Side-chain swaps in an antibody Fv designed against a Bacillota DUF3990 domain-containing protein

The starting design is an antibody Fv modelled against a DUF3990 domain-containing protein from Bacillota. Its light chain lies mainly across target helices, and its heavy chain reaches neighbouring helix and loop residues.

Target sequence: MESKIILFHSDEESKCKKFVEEENSLIISENSKDDIWLGKGMYFWDNKGNANWWKVKQESRHKDKRYSIVIVNAVLNSLLDLTDFEVYMKMEELWQEVCKLCNLDSNVPVGKKLNFLYETLNFEEKYDLIKIYGKYNRTPNKGFFKFDYQSMKSEPTLNIKCIYSIRNEKCIVEKEIKEE

Starting design: VH: EVKLHQSGAELVNPGASVKISCKAPGYSFRGYYMEWVKQRPGHGLEWIGEINAKNGKTNYNEKFKDKATFTADTSSNTAYMQLSSLTSDDSAVYYCAKQAFRYWGQGTTVTVSS VL: DIELTQSPSSMYASLGERVTITCKASQDVLYQVNWFQQKPGKSPKTLIYHSWQLNDGVPSRFSGSGSGQDYSLIISSLEFEDMGIYYCLQDLFGRATFGGGTKLELK

Structure prediction before any mutation:
Amino acid sequence: MESKIILFHSDEESKCKKFVEEENSLIISENSKDDIWLGKGMYFWDNKGNANWWKVKQESRHKDKRYSIVIVNAVLNSLLDLTDFEVYMKMEELWQEVCKLCNLDSNVPVGKKLNFLYETLNFEEKYDLIKIYGKYNRTPNKGFFKFDYQSMKSEPTLNIKCIYSIRNEKCIVEKEIKEE
Amino acid sequence: EVKLHQSGAELVNPGASVKISCKAPGYSFRGYYMEWVKQRPGHGLEWIGEINAKNGKTNYNEKFKDKATFTADTSSNTAYMQLSSLTSDDSAVYYCAKQAFRYWGQGTTVTVSS
Amino acid sequence: DIELTQSPSSMYASLGERVTITCKASQDVLYQVNWFQQKPGKSPKTLIYHSWQLNDGVPSRFSGSGSGQDYSLIISSLEFEDMGIYYCLQDLFGRATFGGGTKLELK
């Protein structure tokens, strides 16, 4: 029995159409921020609402372009889950040892670390997709989550979003454009 | 889970060639290297090499570069290993494996008659 | 080539016992270690990949640990079906080498 998840990607309509219609057509981000996030790969939200939020944001920035949402059904058999504390600690240990052996600066963005591991340690054969939580600090808690949490070390928030990067299209068992 | 199916046992004469097949599920076949491994009683396991079905790239263990030849047929999702100029030292069980050795075929026994 | 030395070469253990099998590499292999089980006349079955990851359908009593040159396969509570030979392998530079095996037998 395979664990599966439904994931959502927002992008220009032409790119989404190409991705759904062709094999080996992952939409690799051209954004320089990939080095900060999860490196090379196609980025997905774990829910439709976040994909819609991103779509609307991109349409407001690029009013001459039409955006679509791609829905994928992906298997999780080869997931690198960086939201799992024990996996995270293993990856930190690995990265520090790699830096020592290869004489590398360990203070680089996580996307650069992942690109290096995929290129150098054959992660491409071991992990098809990567999961992380992204923090969006510039949106303070308002509305439903607004409360005075001064005495608490943690609080509910909408500012943490779950993000997947698919590096190997082989984990995608079904893909389609969301119909309106 | 990836299920790999290899061709059946072979009994061959010295000096002959044999071709072993390994079929994988289509999506898994195209996206990963197919590995080939030799196992002899008393000699352990040896990596023979690998082929990437997507682009045809091969990597051979230098010990086997004049013995083994890899090919792949994406239309049938089948990889092949041909062993040439067989000797008694080539009598072994041969395995295919995929996804960095996460999944193994059932093995193909090759017996080179004396 | 990177040599892998497994210890012990064979062992006896009782049902329910915690079993640890070790694999020492001739150099740092950066967590690029798999563990697989092979029963007589059967094909290998991978238990652990990338030194700590549990493979599909493998019971949670199996786990892997280690770093650098020293890696271990752990069976937390031995069951009857766990008899067989256990191997480590490394694929650090895409060039695999294998341990000599550990034969596990029930008392």

Numbering is sequential along each chain and follows no antibody scheme. Light-chain Leu30 and Tyr31 rest on the target helix bearing Glu93 to Leu101, and light-chain Asp91 forms a salt bridge with target Lys126. The heavy-chain CDR-H1 loop meets target Glu125 and Lys170, while CDR-H3 reaches target Asn77 and Ser78. All structures and binding outcomes here are in silico predictions, not measurements. Each mutant is made from, and compared with, the best design so far, called the incumbent.

(1) Light-chain Leu30→Glu appears highly detrimental to predicted binding. The CDR-L1 leucine lies against target Glu97, Val98, Leu101 and Leu121, whereas the mutant cannot be placed reliably. A carboxylate is probably ill suited to a largely hydrophobic patch whose one charged member is also acidic. Leucine stays.

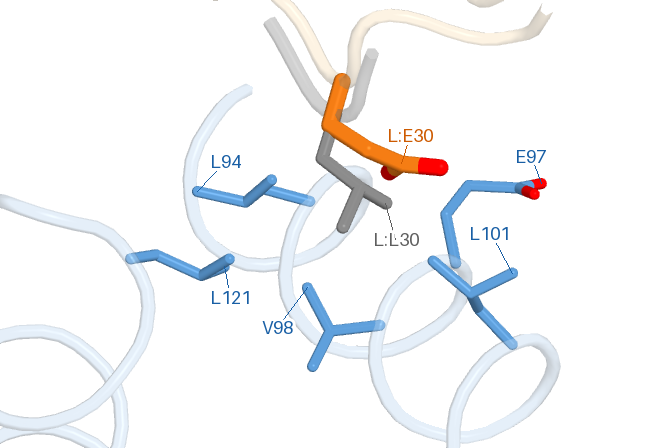
Light-chain Leu30→Glu beside target Glu97, Val98, Leu101 and Leu121, with the old side chain gray, the new one orange and target residues blue. Each close-up shows one of several predicted models, with close polar atoms joined by dashes; a bond that most other predictions lack is treated as absent in the text.

(2) Heavy-chain Tyr33→Lys versus the incumbent: the predicted advantage goes to the mutant, which is carried forward. Either CDR-H1 residue rests against target Glu125 and makes a backbone hydrogen bond to it, and heavy-chain Arg102 loses its bond to the target Asn77 backbone. These contacts do not explain the gain, although a positive charge near the glutamate may help.

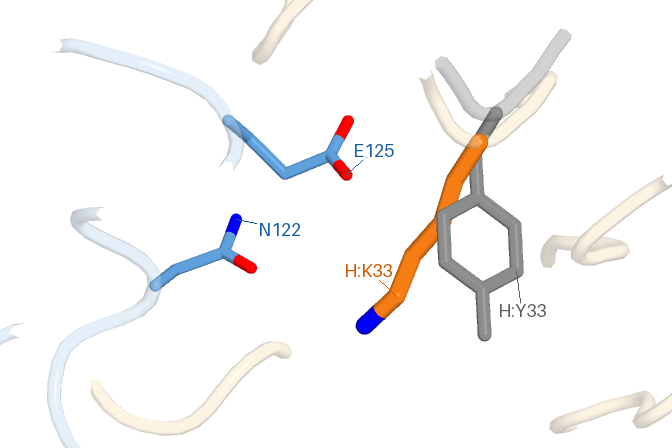
Heavy-chain Tyr33→Lys with target Asn122 and Glu125.

(3) By the model's reckoning, the light-chain Phe93→Leu mutant binds about as well as the incumbent. The CDR-L3 phenylalanine contacts target Leu101 and Leu121, while leucine only grazes target Thr120. Heavy-chain Arg102 regains its bond to target Asn77. The ring's packing seems dispensable, but the swap is not adopted.

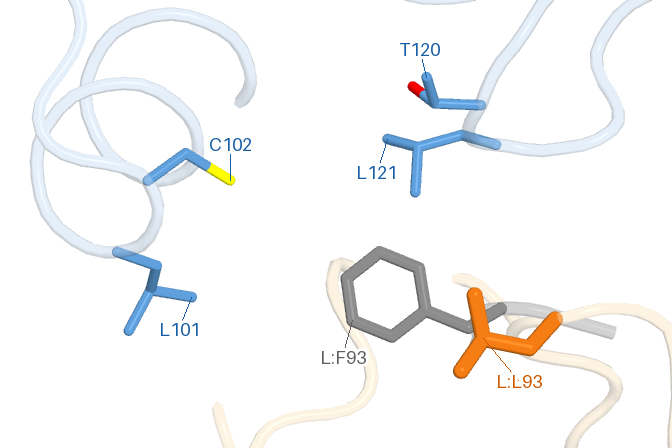
Light-chain Phe93→Leu with target Leu101, Thr120 and Leu121.

(4) Heavy-chain Arg102→Tyr appears severely detrimental to modelled binding and is discarded. The CDR-H3 arginine hydrogen-bonds to target Ser78, and with tyrosine no dependable binding arrangement emerges. A rigid ring may be unable to reach this target loop as the long, flexible arginine does.

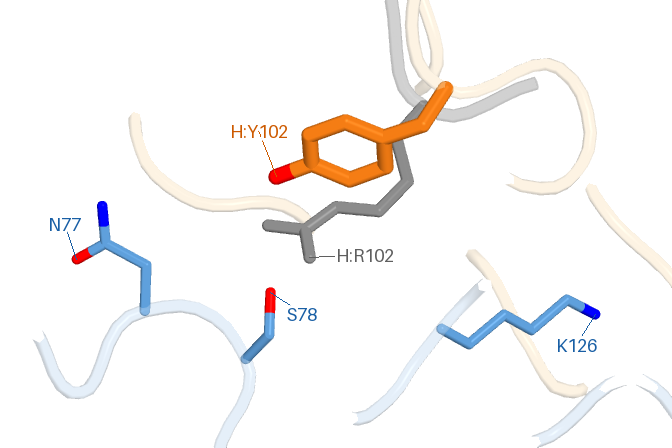
Heavy-chain Arg102→Tyr with target Asn77, Ser78 and Lys126.

(5) Heavy-chain Phe29→Ser against the incumbent: computed binding favors the mutant, which takes over. The CDR-H1 phenylalanine has no consistent target contact, whereas serine hydrogen-bonds to target Glu23 and makes a backbone hydrogen bond with target Asn24. Elsewhere, heavy-chain Arg30 gains packing against target Lys170, heavy-chain Arg102 recovers its bond to target Asn77, and heavy-chain Tyr32 releases target Glu125 and Asp128. A small polar residue may let the loop settle differently.

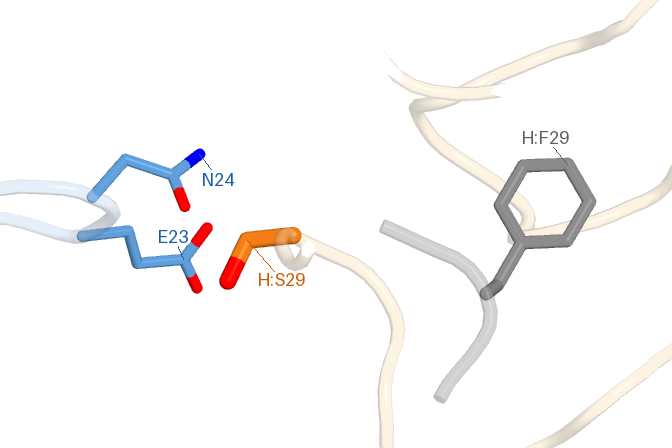
Heavy-chain Phe29→Ser with target Glu23 and Asn24, the old binder superimposed on the new pose.

(6) The model rates the heavy-chain Tyr32→Asp mutant about as good a binder as the incumbent. In CDR-H1, tyrosine's packing against target Lys170 gives way to a salt bridge with it, but the aspartate also lies near target Glu125. Attraction and repulsion plausibly cancel. Tyrosine is retained.

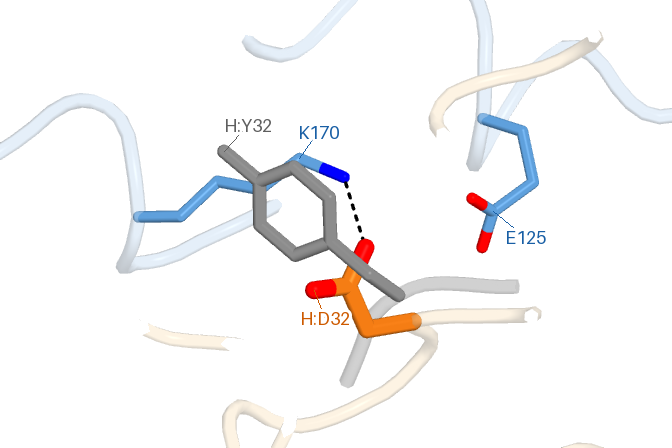
Heavy-chain Tyr32→Asp with target Glu125 and Lys170.

(7) The reversion heavy-chain Lys33→Tyr appears strongly detrimental to predicted binding. In the incumbent, lysine hydrogen-bonds to target Asn122 besides its packing and backbone bond with target Glu125. Tyrosine merely brushes that glutamate, and heavy-chain Arg30 loses its packing against target Lys170. Lysine stays, and may matter more now that heavy-chain position 29 has changed.

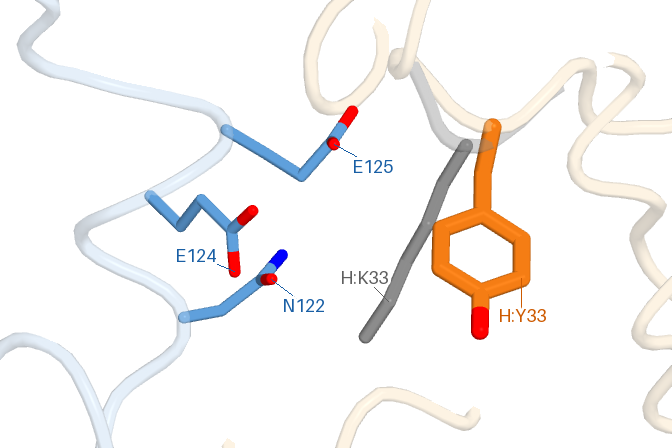
Heavy-chain Lys33→Tyr with target Asn122, Glu124 and Glu125.

(8) Heavy-chain Arg102→Asn versus the incumbent: a large predicted advantage to the incumbent, which stands. Arginine hydrogen-bonds to target Ser78 and the Asn77 backbone, while the mutant's placement is uncertain. Together with the tyrosine result, this suggests that hydrogen-bonding ability alone is insufficient, and that arginine's reach or charge matters.

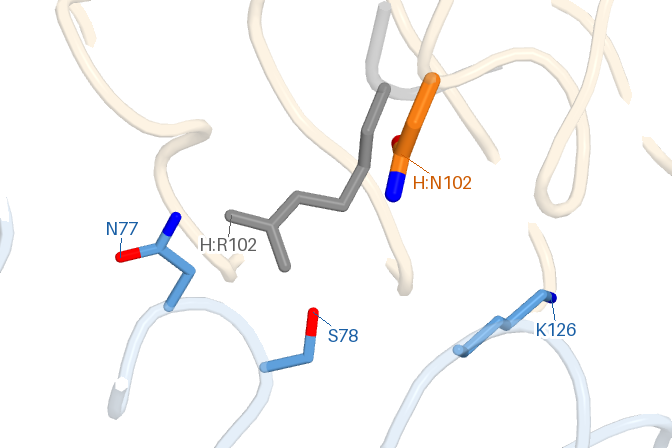
Heavy-chain Arg102→Asn with target Asn77, Ser78 and Lys126.

(9) As modelled, the heavy-chain Tyr32→Arg mutant binds roughly as well as the incumbent and is not adopted. It trades packing against target Lys170 for a salt bridge with target Asp128, and heavy-chain Arg30 gains one with target Glu23. Either charge finds a partner from position 32, yet neither improves on tyrosine.

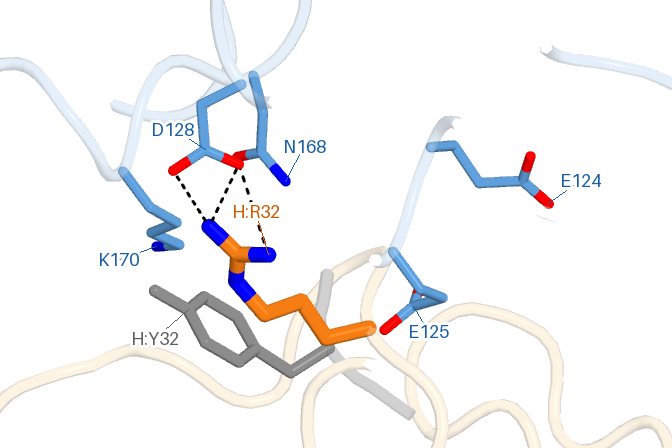
Heavy-chain Tyr32→Arg with target Glu125, Asp128 and Lys170.

(10) Heavy-chain Ser28→Asn with light-chain Tyr49→Trp appears beneficial to predicted binding, and both are carried forward. In CDR-H1, serine has no lasting contact, and asparagine just reaches target Glu2. In the light-chain framework, tyrosine skims target Asn77, Lys126 and Tyr127, whereas the larger tryptophan packs against the last two. Heavy-chain Arg30 also gains a hydrogen bond to target Asn77, a salt bridge with Asp128 and packing against Cys171. Fuller aromatic packing or a shifted loop could account for the gain, as neither swap is tested alone.

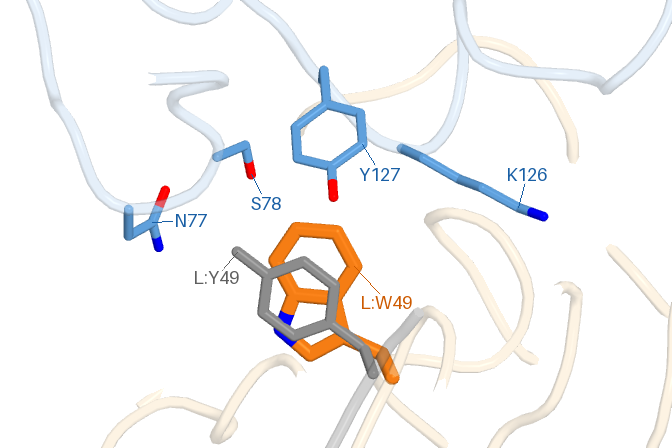
Light-chain Tyr49→Trp with target Asn77, Lys126 and Tyr127.

(11) Heavy-chain Ser29→Asp against the incumbent: effectively a tie in computed binding, so serine stays. By now serine only grazes target Lys170, and aspartate does likewise, with some reshuffling of nearby loop contacts. The earlier gain here may owe more to removing phenylalanine than to serine's particular hydrogen bonds.

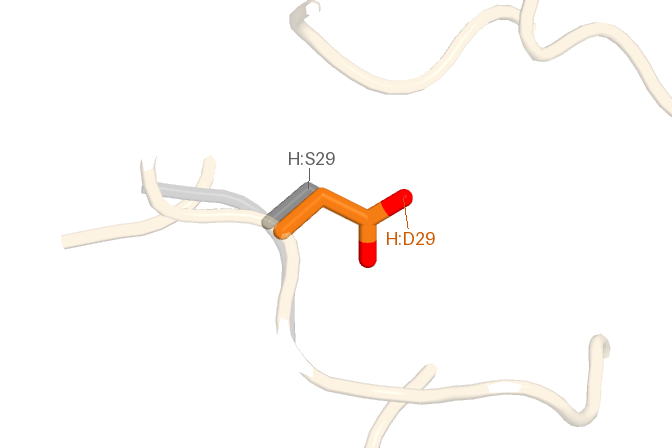
Heavy-chain Ser29→Asp, with no target residue near enough to draw.

(12) By the model's reckoning, the light-chain Tyr31→Phe mutant is about as good a binder as the incumbent. The CDR-L1 ring still lies against target Glu93 and Leu94, but its hydrogen bond to Glu93 disappears with the hydroxyl. Heavy-chain Tyr103 gains one to target Asn77. The ring probably contributes more than the hydroxyl. Tyrosine is retained.

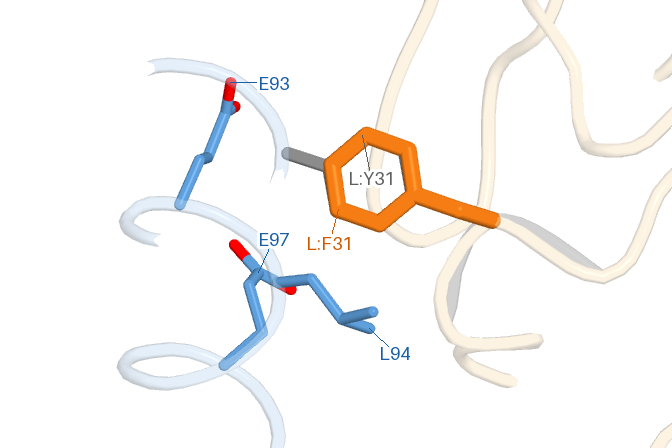
Light-chain Tyr31→Phe with target Glu93, Leu94 and Glu97.

(13) Light-chain Trp49→Arg with light-chain Phe93→Tyr appears highly detrimental to modelled binding, and both are dropped. Arginine gives up tryptophan's packing against target Lys126 and Tyr127 and finds no stable partner, while position 93 keeps its contact with target Leu121. Heavy-chain Arg30 and light-chain Asp56 lose hydrogen bonds to target Asn77, and light-chain His50 shifts from target Phe123 to Lys126. Losing tryptophan is the likelier cause, although the swaps are not separated.

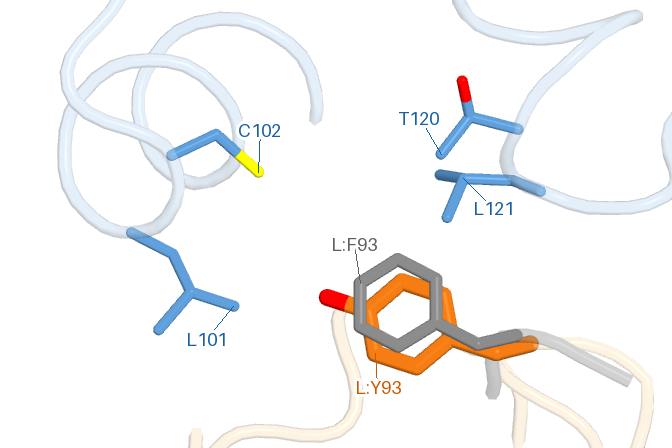
Light-chain Phe93→Tyr with target Leu101, Thr120 and Leu121.

(14) Heavy-chain Arg30→Tyr with heavy-chain Ala100→Ile versus the incumbent: approximately a tie in predicted binding, and neither is kept. The CDR-H1 arginine forms salt bridges with target Glu2 and Asp128, hydrogen-bonds to Asn77 and lies against Lys170 and Cys171. Tyrosine instead packs against target Asn24, Glu169 and Lys170. In CDR-H3, isoleucine extends alanine's contact with target Lys126 to Asn122 and Glu125. Added packing may offset the lost polar contacts.

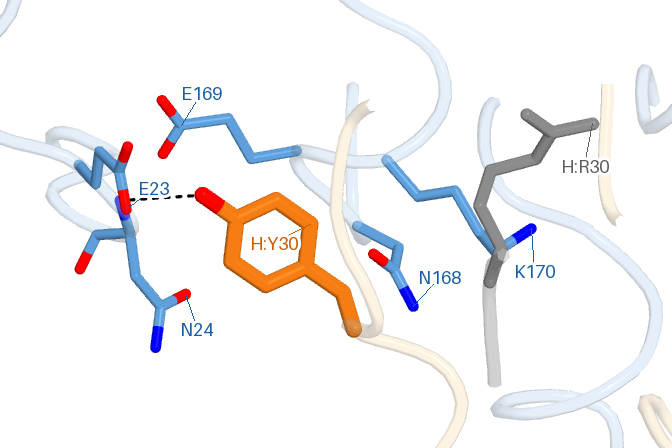
Heavy-chain Arg30→Tyr with target Asn24, Glu169 and Lys170, the old binder superimposed on the new pose.

(15) The model finds the heavy-chain Arg30→Gln mutant about equal to the incumbent in binding. Glutamine keeps none of arginine's interactions and makes no persistent ones of its own. Those contacts therefore seem to add little, perhaps because solvent competes for the charged groups. The incumbent is unchanged.

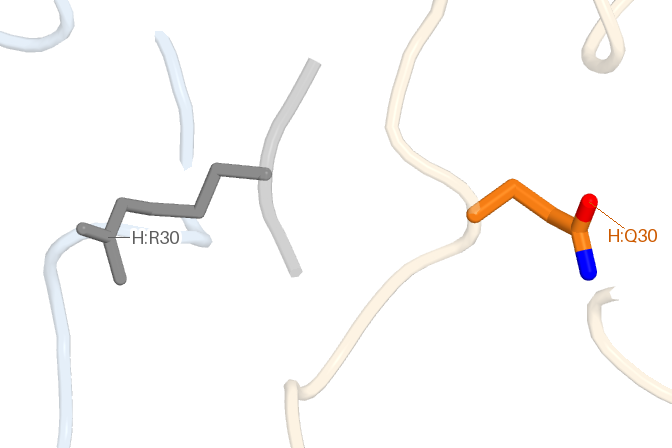
Heavy-chain Arg30→Gln, the old binder superimposed on the new pose, with no target residue near enough to draw.

(16) Heavy-chain Tyr103→Ser with light-chain Asp91→Tyr appears detrimental to predicted binding, and the pair is discarded. The CDR-H3 swap removes only a marginal contact with target Asn77. The CDR-L3 swap replaces the salt bridge to target Lys126 with packing against target Asn122, and heavy-chain Arg30 loses its interactions with target Asn77, Asp128 and Cys171. Depriving the lysine of its counter-charge is a plausible cause, but neither swap is isolated.

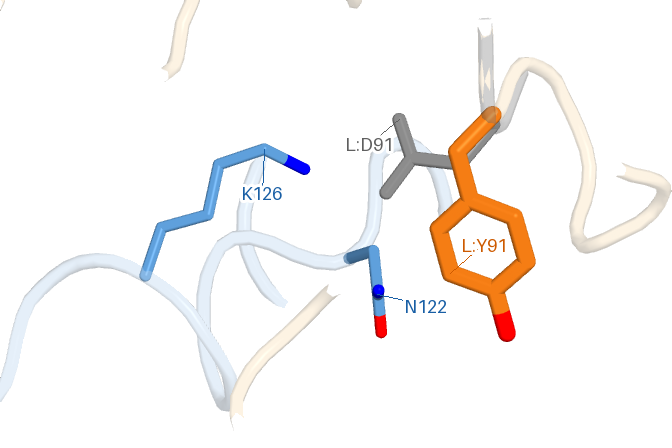
Light-chain Asp91→Tyr with target Asn122 and Lys126.

The best design overall is mutant 10, carrying heavy-chain Ser28→Asn, Phe29→Ser and Tyr33→Lys, and light-chain Tyr49→Trp. It is predicted to bind far better than the starting design, and its interface is modelled with confidence.

Final design: VH: EVKLHQSGAELVNPGASVKISCKAPGYNSRGYKMEWVKQRPGHGLEWIGEINAKNGKTNYNEKFKDKATFTADTSSNTAYMQLSSLTSDDSAVYYCAKQAFRYWGQGTTVTVSS VL: DIELTQSPSSMYASLGERVTITCKASQDVLYQVNWFQQKPGKSPKTLIWHSWQLNDGVPSRFSGSGSGQDYSLIISSLEFEDMGIYYCLQDLFGRATFGGGTKLELK

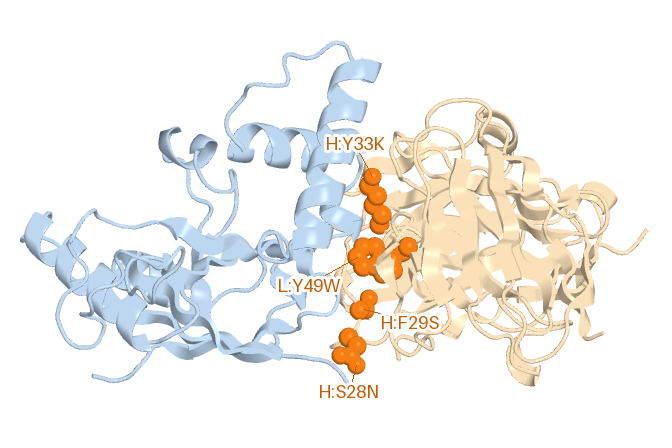
The whole final complex, with the target pale blue, the binder pale orange and side chains that differ from the start as orange spheres.

Against this target, the predictions favor a hydrophobic leucine at light-chain 30 against target Val98 and Leu101, arginine at heavy-chain 102 reaching target Asn77 and Ser78, and lysine at heavy-chain 33 beside target Asn122 and Glu125. They also favor a small polar residue at heavy-chain 29. On the weaker evidence of paired swaps, they favor surrounding target Lys126 with tryptophan at light-chain 49 and aspartate at light-chain 91. Heavy-chain 30 and 32 and light-chain 31 and 93 tolerate the single swaps tried, and an extra salt bridge does not by itself improve predicted binding. The changes to avoid are an acid at light-chain 30, tyrosine at heavy-chain 33, a neutral replacement for heavy-chain Arg102 and, probably, loss of the aromatic packing or counter-charge at target Lys126.